The target is a fungal-type protein kinase domain-containing protein from Hypocreales, possibly just one domain of it.

Target sequence: MAIGVLKGHQNTYRHDLEAFLYVFLWTIITNRADDPPEASRLRQWSRGTWDELAARKSRDMACDGFEGILGEFALDFHPLKPLAERLRGILFPLREGTMWVGTDTDAEAVDELYEQVICAFEEAILGLESHE

Starting minibinder: SRRRRELNERAKRRFAEFMKKLISSATPAQLRRVEELADIIFDPNSSSSAIDQGRRELARVRRIVNQ

The two are predicted to dock like this:
């Protein structure tokens, strides 16, 4: 669930885009196991009240907190750390010194957000094909 | 709008393609865990239609990966 919805904001275009990031992170950190490691921060994303989930995701999506998420990547997935950080920066930019978790009403801003996410995945696909 | 829907479908397609390449060596258990995480992320207490669309897109990604 997108952080904005957990905080009571309207469910919008962000929910698909944030879900892409969360599914990607889960896949990497679980690394062919059944569950994330016992100490993984991802274990905290599926339990608790909506307020607790929103706080934990906000902590982990902030720049400093995201270093902890990236530190959970197994060595084989280190080349994907730039994609993860790129997606985080696209979805949770700083606005007036605060991490943005809301929605935009300007159609051009939303279209640009989609284009940035599309571009990030396109470049990552090309990177995977180059290392086959 | 039409532009927004087109961008959304492109994003879903690129995400699905990326995930398929990323987990092409994944075990069936890992694929099932990806599906379970998607359900957790879209927590069943949400009433939003956008979350319902996200669930459908994730189901489409799972179907592609299982082929």
């Amino acid at each position: 669930m997108a952080i904005g919805v957990l905080k009571g904001h309207q469910n919008t275009y962000r929910h698909d885009l944030e879900a892409f990031l969360y599914v990607f992170l889960w896949t990497i950190i679980t690394n062919r196991a059944d569950d994330p490691p016992e100490a993984s921060r991802l274990r905290q994303w599926s339990r608790g009240t909506w307020d607790e989930l929103a706080a934990r995701k906000s902590r982990d999506m902030a720049c400093d907190g995201f270093e902890g998420i990236l530190g959970e990547f197994a060595l084989d997935f280190h080349p994907l750390k730039p994609l993860a950080e790129r997606l985080r920066g696209i979805l949770f930019p700083l606005r007036e010194g605060t991490m943005w978790v809301g929605t935009d009403t300007d159609a051009e801003a939303v279209d640009e957000l989609y284009e940035q996410v599309i571009c990030a995945f396109e470049e990552a696909i090309l990177g995977l094909e180059s290392h086959e | 709008s039409r532009r927004r829907r087109e961008l959304n479908e492109r994003a879903k397609r690129r995400f699905a393609e990326f995930m398929k390449k990323l987990i092409s060596s994944a075990t069936p258990a890992q694929l099932r865990r990806v599906e379970e995480l998607a359900d957790i992320i879209f927590d069943p207490n949400s009433s939003s239609s956008a979350i319902d669309q996200g669930r459908r897109e994730l189901a489409r990604v799972r179907r592609i990966v299982n082929q």

Every structure and binding outcome here is predicted from modeling, not measured.

The first candidate carries Arg3→His + Ile41→Leu. In the starting binder, which serves as the reference, Arg3 forms a salt bridge with target Glu115, and Ile41 grazes target Ala19 and Val23. The predicted result is parity with the reference. His3 hydrogen-bonds to target Asp111 and Leu41 packs against Val23, perhaps offsetting the lost bridge. The reference stays.

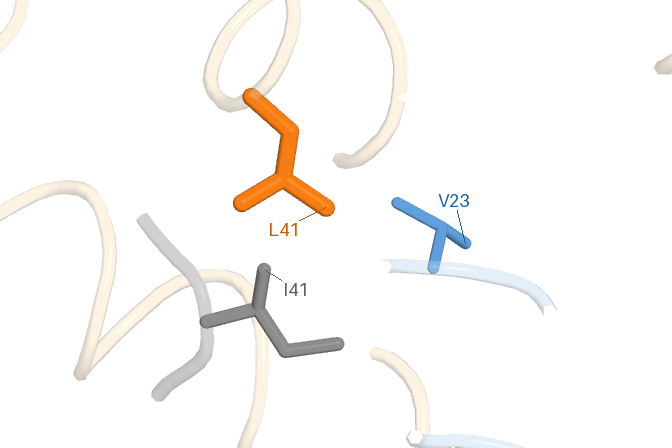
Ile41→Leu near target Val23, with the old binder laid onto the new pose (old side chain gray, new one orange, target residues blue). In every panel, a dashed line is a polar contact in that particular model; only those that persist from model to model count as bonds in the text.

Arg3→Gln + Asn8→Leu alters two polar residues of the binder's first helix: Arg3 pairs with target Glu115, while Asn8 hydrogen-bonds to target Asp16 and Tyr114. In the model, the pair appears to impair binding and is dropped. No reliable pose emerges. Glutamine lacks a charge and leucine's side chain cannot hydrogen-bond, so either could contribute.

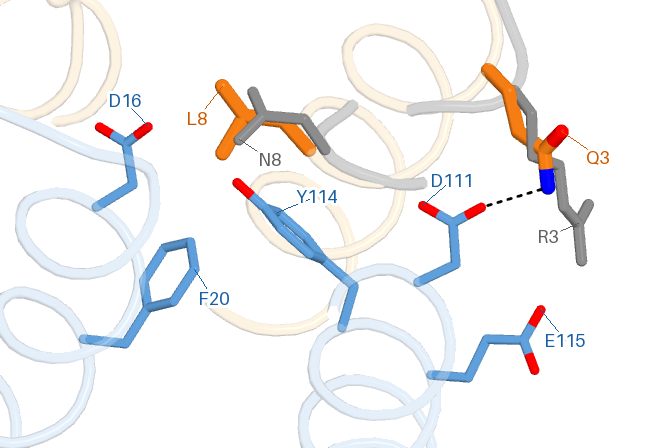
Asn8→Leu + Arg3→Gln, with target Asp16, Tyr114 and Glu115.

Arg33→Trp + Phe42→Leu lies in the second helix, where Arg33 has no lasting target contact and Phe42 rests on target Ala19. The change leaves predicted affinity about the same and is not kept. Trp33 meets target Arg32, while Leu42 loses contact. The pose shifts, bringing binder Leu37 and Ile40 against target Val23 and Trp26 but binder Glu36 near the like-charged target Asp35, so gains and losses may cancel.

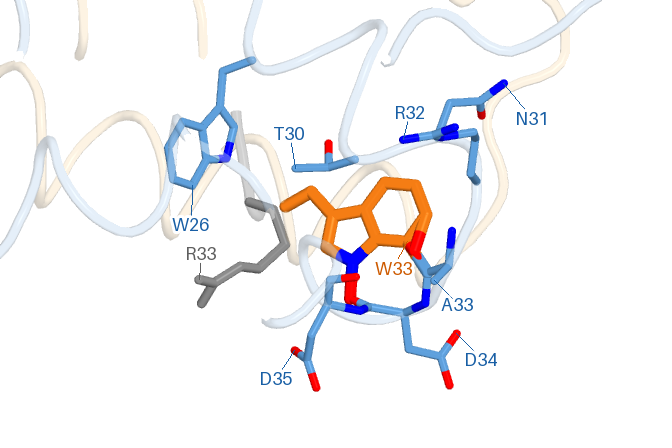
Arg33→Trp beside target Trp26 and residues Thr30 to Asp35.

In Met19→Ile + Ser48→Asp, the methionine being replaced lies against target Thr27, and the serine has no steady partner. Predicted binding is reduced, and the reference stands. The pose is uncertain. Branched isoleucine may lack methionine's flexible reach, although the added negative charge could also be responsible.

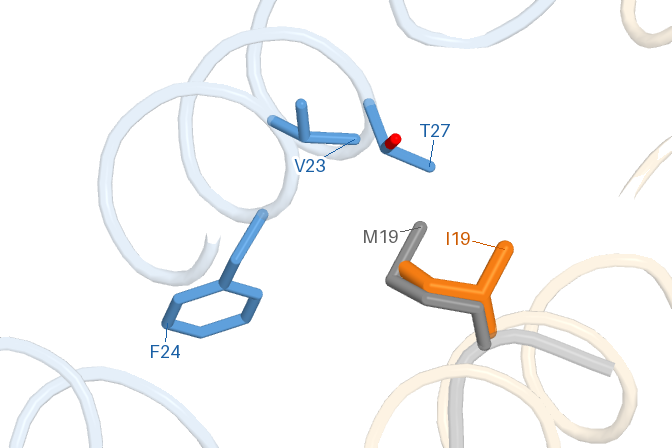
Met19→Ile, with target Val23, Phe24 and Thr27.

Arg4→Trp + Ile40→Tyr introduces two aromatic residues. Arg4 lies along target Val110 and Tyr114, whereas Ile40 makes no consistent contact. With these in place, the target is predicted to be engaged about as well as before. Trp4 moves to target Tyr13, and Tyr40 reaches target Trp45 and Ser46. The rings find new partners without evident benefit and are not retained.

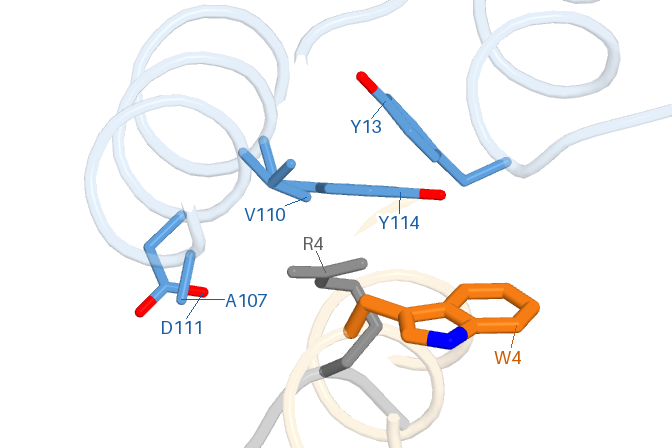
Arg4→Trp among target Tyr13, Val110 and Tyr114.

Leu7→Lys + Ala11→Met changes neighboring turns of the first helix. Leu7 contacts target Asp111 and Tyr114, and Ala11 sits against target Phe20 and Ile118. The computed result is a large loss relative to the reference, which is kept. No dependable pose forms. Lysine puts a charge where leucine covered an aromatic ring, and methionine may crowd a space suited to a methyl group.

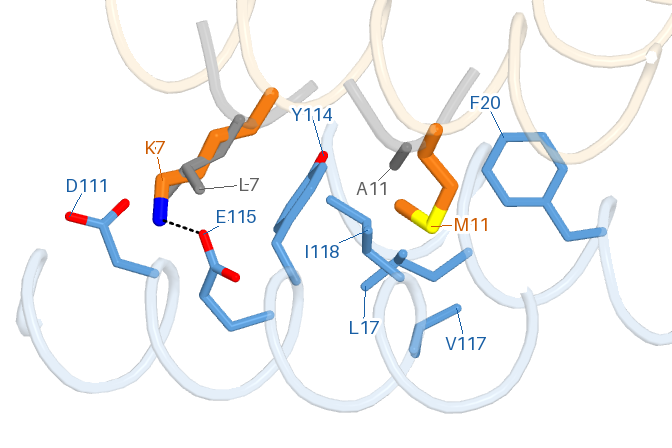
Ala11→Met + Leu7→Lys, with target Phe20, Asp111, Tyr114 and Ile118.

Next comes Leu22→Phe + Arg33→Ala. Leu22 nestles among target Phe24, Ile28 and Phe77, while Arg33 has no regular partner. As modeled, the pair appears to weaken binding, so it is set aside. The binder cannot be placed with confidence. A rigid ring may fit this hydrophobic patch poorly, though an indirect effect of Ala33 is possible.

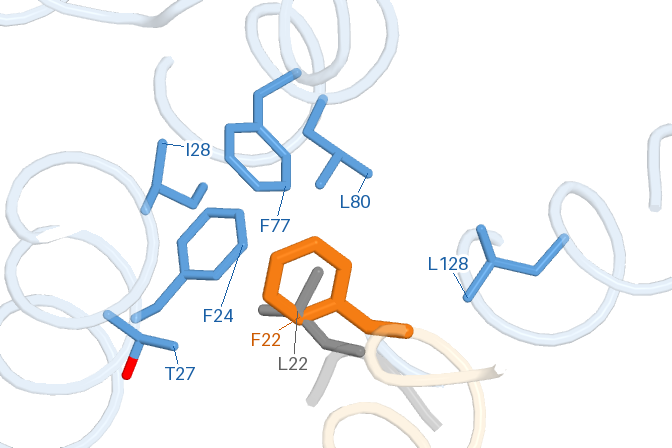
Leu22→Phe, with target Phe24, Ile28, Phe77 and Leu80.

Glu17→Arg + Val34→His includes a charge reversal. Glu17 touches target Ile125 and lies near the similarly charged target Glu129, while Val34 only brushes target Val23. The change has little effect on predicted affinity and is not adopted. Arg17 still touches Ile125 and forms a salt bridge with Glu129, and His34 has no stable contact. Such a bridge may be worth little if water competes for both charges.

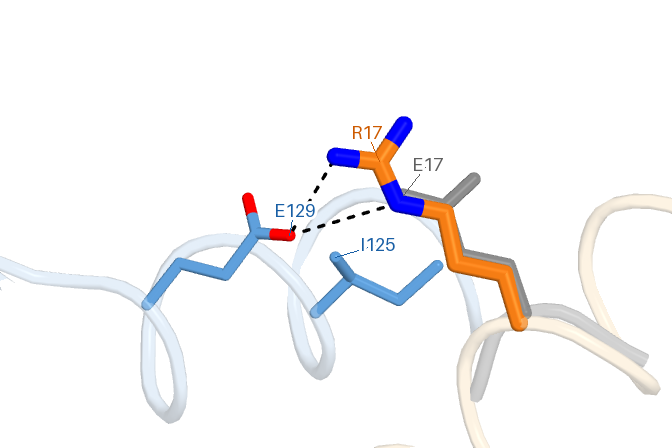
Glu17→Arg beside target Ile125 and Glu129.

Ala11→Gly + Phe18→His involves two hydrophobic sites. Ala11 faces target Phe20 and Ile118, and Phe18 fills a pocket of target Phe24, Leu80, Leu83, Phe121, Ala124, Ile125 and Leu128. Predicted binding is sharply reduced, leaving the reference in place. No trustworthy pose is found. Glycine removes a packing methyl group and tends to loosen helices, and histidine is more polar than phenylalanine, but their effects cannot be separated here.

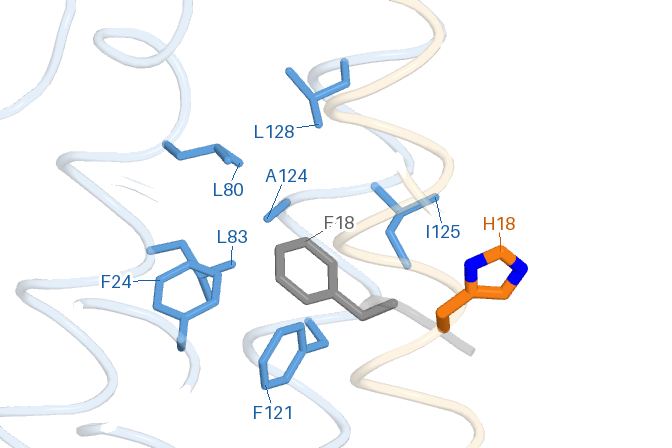
Phe18→His among target Phe24, Leu83, Phe121 and Ile125.

With Leu7→Asn + Ser25→Arg, the affected residues are the leucine against target Asp111 and Tyr114 and a loop serine without steady contacts. The target is predicted to be engaged far worse than by the reference, and the candidate is discarded. Its pose is unresolved. Both polar replacements of Leu7 accompany large losses, suggesting a need for nonpolar packing, although neither comes alone.

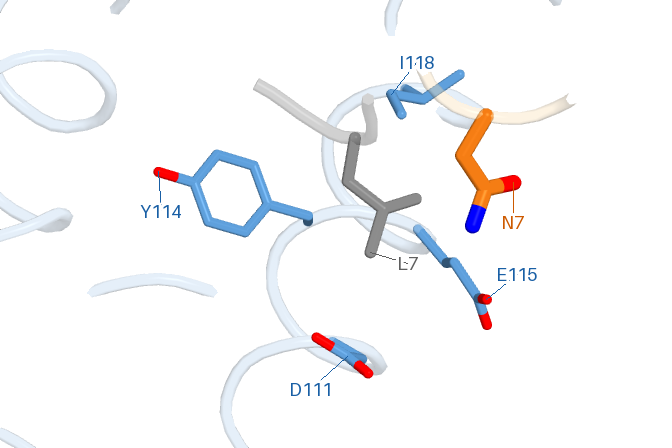
Leu7→Asn near target Asp111 and Tyr114, with the variant laid onto the earlier design's pose.

Phe18→Leu + Phe42→Met removes the ring in the pocket around target Phe121 and the ring on target Ala19. The modeled result is parity, so the reference continues. Leu18 retains target Phe24, Phe121 and Ile125, and Met42 retains Ala19. A shift in pose brings binder Arg14, Lys21 and Leu22 onto target Phe121, Leu128 and Leu80, respectively, possibly compensating for the smaller pocket residue.

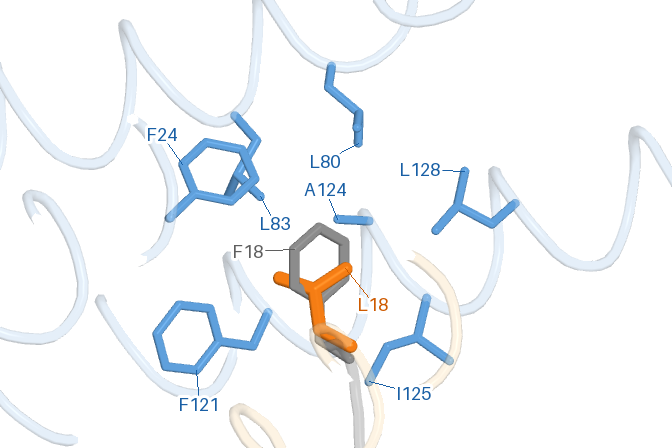
Phe18→Leu, with target Phe24, Phe121 and Ile125.

Leu22→Val + Ala29→Arg shortens the side chain facing target Phe24, Ile28 and Phe77, and replaces an alanine that has no steady contact. This appears to leave modeled binding unaffected and is not carried forward. Val22 only skims the patch, Arg29 finds no partner, and binder Lys21 gains target Leu128. Tight packing at position 22 seems dispensable.

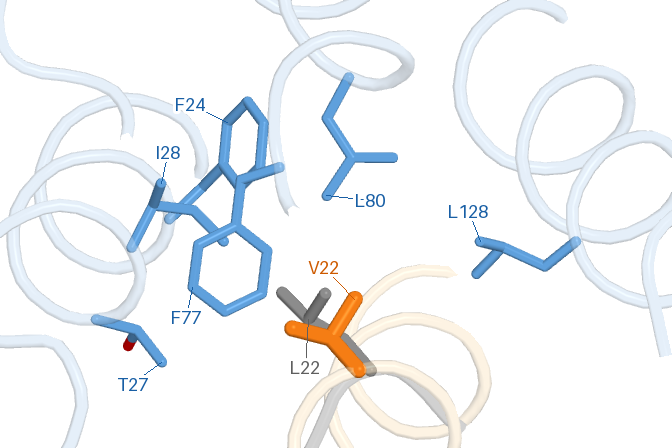
Leu22→Val, with target Ile28, Phe77, Leu80 and Leu128.

Met19→Ala + Val34→Ile trims the residue on target Thr27 and enlarges one that grazes target Val23. The change decreases predicted affinity and is dropped. No pose is well defined. Since histidine was tolerated at position 34 and both candidates lacking Met19 lose ground, the methionine is the likelier, though unproven, explanation.

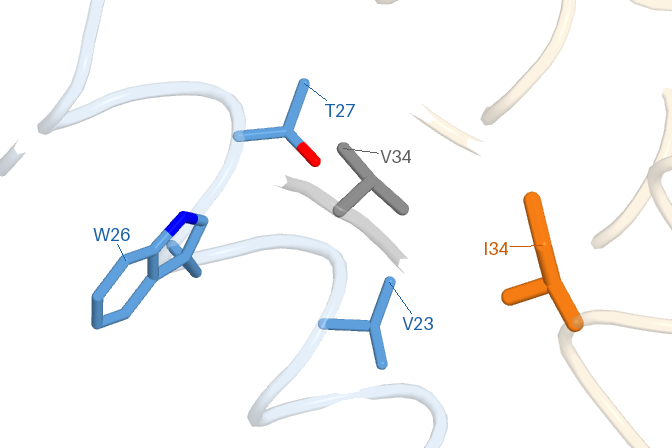
Val34→Ile near target Val23, Trp26 and Thr27, with the variant laid onto the earlier design's pose.

Arg3→His + Ala50→Gly revisits the salt bridge to target Glu115, together with a third-helix alanine that lacks steady contacts. Predicted binding is essentially unchanged, as is the reference. His3 again hydrogen-bonds to target Asp111, and Gly50 has no partner. Either polar interaction seems adequate on this acidic surface.

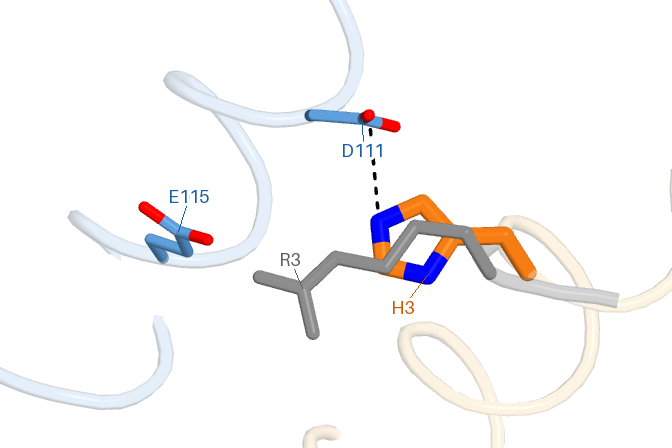
Arg3→His, with target Asp111 and Glu115.

Leu22→Met + Gln30→Asn alters the leucine among target Phe24, Ile28 and Phe77, plus a glutamine with no persistent contact. The target is predicted to be engaged about as well as by the reference, which remains. Met22 preserves those contacts and adds target Thr27 and Leu80, while Asn30 stays unengaged. A flexible chain apparently fits, but touching more residues brings no clear advantage.

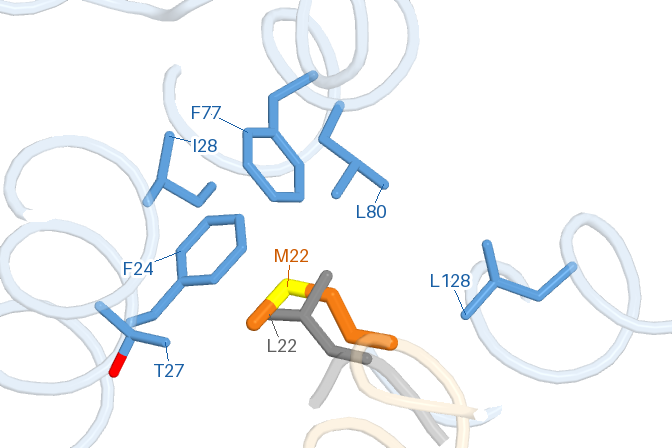
Leu22→Met among target Phe24, Thr27, Ile28, Phe77 and Leu80.

Leu31→Lys + Val61→Leu changes the second and third helices at positions with no steady target contact. The predicted result is a large gain, and this candidate becomes the reference. Neither new residue engages the target, but the pose shifts. Binder Phe15, Lys21 and Leu22 gain target Phe24, Leu128 and Leu80, respectively, while binder Asn8 loses its hydrogen bonds and Ala11 leaves target Ile118. Direct contacts of the substituted residues cannot explain the gain. One or both may change how the binder's helices pack together, and thus how they meet the target.

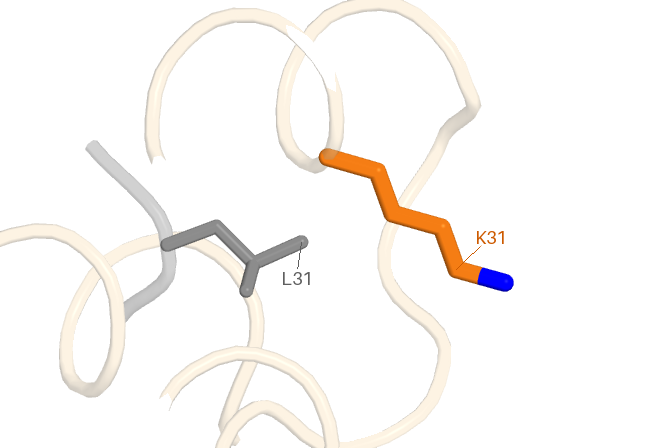
Leu31→Lys, with the old binder laid onto the new pose and no target residue close enough to draw.

Asp52→Asn + Arg55→Met removes two charges from the new reference's third helix. Asp52 has no stable partner, and Arg55 lies on target Val23 and Trp26. In the model, the pair appears to enhance binding, and it joins the reference. Asn52 packs against target Met1 and hydrogen-bonds to its backbone, while Met55 keeps both of arginine's partners and adds target Ile3. Binder Ile51 reaches target Gly4, and binder Arg63 gains target Asn31 and moves its backbone hydrogen bond from target Arg32 to Ala33. Binder Met19 loses a contact with target Phe24. Neutral side chains plausibly suit this largely nonpolar surface, though neither substitution can be credited alone.

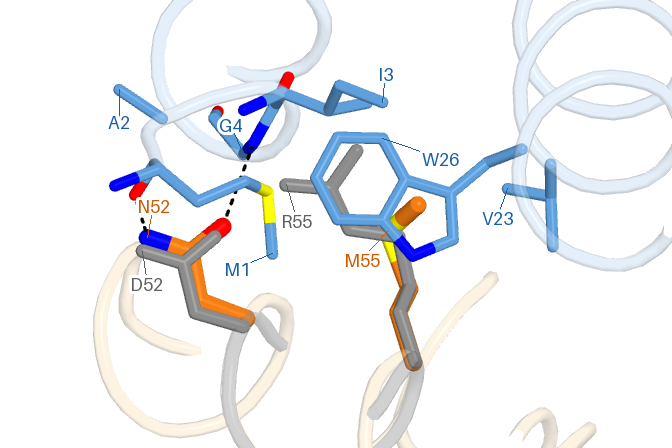
Arg55→Met + Asp52→Asn, with target Met1, Ile3, Val23 and Trp26.

Lys12→Arg + Phe18→His replaces the lysine lying on target Phe20 and the ring in the pocket around target Phe121. The change barely alters predicted affinity and is not kept. Arg12 stays on Phe20, and His18 holds most of the pocket, losing target Leu80 and Leu128. Binder Arg14 gains a salt bridge with target Glu122, while binder Leu7 and Arg10 release target Glu115 and binder Arg62 loses its hydrogen bond to the backbone of target Thr27. This tolerance points toward Gly11 in the earlier loss with His18, although the stronger reference may simply be more forgiving.

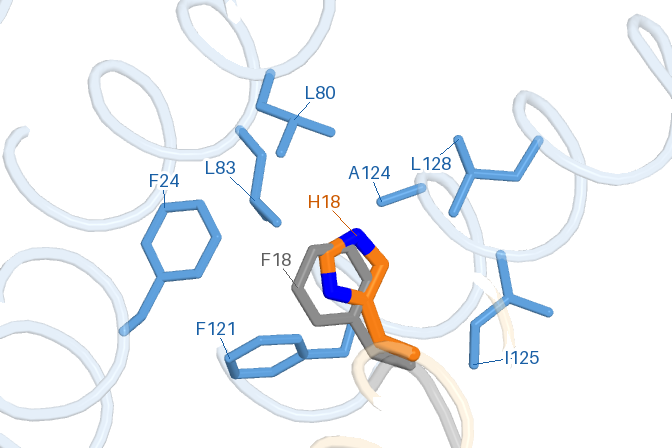
Phe18→His, with target Phe24, Leu83, Phe121, Ala124 and Ile125.

Phe42→Tyr + Asp43→Glu sits at the end of the second helix. Phe42 now covers target Ala19, Phe20 and Val23 and makes a backbone hydrogen bond with target Lys7, which Asp43 barely reaches. Predicted binding is greatly reduced, and the reference stands. Tyr42 keeps the packing but not the hydrogen bond, and Glu43 has no steady contact. Binder Arg63 leaves target Asn31, while binder Arg14 pairs with target Glu122. The added hydroxyl may suit the nonpolar site poorly, or glutamate may disturb the loop, but the contacts only partly explain so large a loss.

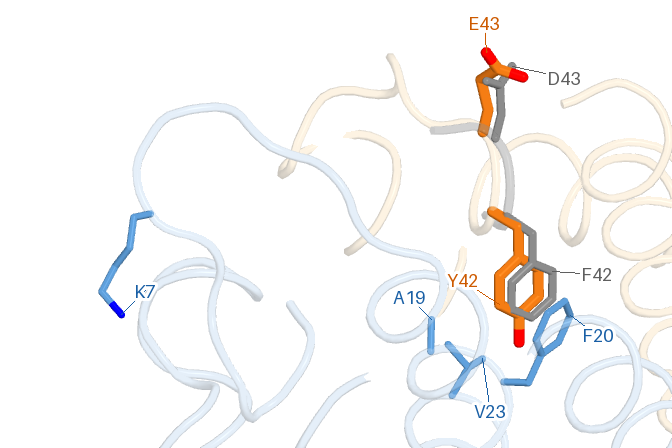
Phe42→Tyr + Asp43→Glu, with target Lys7, Ala19, Phe20 and Val23.

The best design overall carries Leu31→Lys + Val61→Leu + Asp52→Asn + Arg55→Met. It is predicted to bind far better than the start, with a confidently modeled interface.

Final sequence: SRRRRELNERAKRRFAEFMKKLISSATPAQKRRVEELADIIFDPNSSSSAINQGMRELARLRRIVNQ

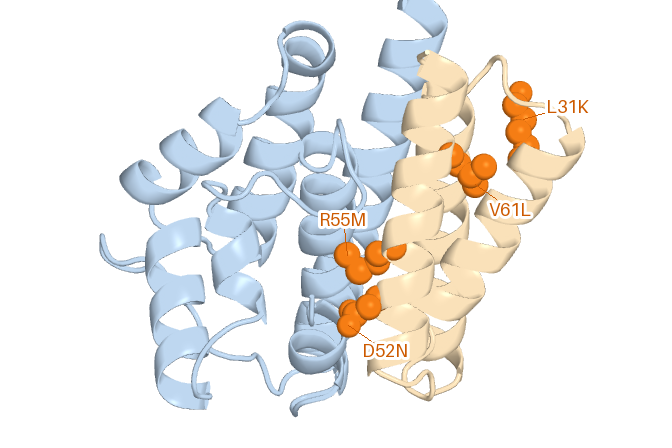
The whole final complex, with the target pale blue, the binder pale orange and side chains that differ from the start shown as orange spheres.

The predictions favor a binder whose first helix presents a nonpolar face: Leu7 on target Tyr114, small Ala11 on target Phe20, Phe15 and Phe18 around target Phe24 and Phe121, and Met19 on target Thr27. Position 18 also accepts leucine or histidine in the backgrounds tried, and position 22 accepts leucine, valine or methionine. Basic binder residues complement the acidic margins, with Arg3 and Arg10 at target Glu115, Lys21 at target Glu129, and Arg56, Arg60 and Arg63 at target Asp34 and Asp35, though an extra salt bridge need not help.

The models also favor Lys31 with Leu61, probably for their effect on the binder's shape, and neutral Asn52 with Met55 against the target's N-terminus, Val23 and Trp26. Because substitutions come in pairs, the cautions are provisional: avoid polar residues at binder position 7, glycine or bulk at 11, shorter side chains at 19, phenylalanine at 22, and the combinations Gln3 with Leu8 and Tyr42 with Glu43.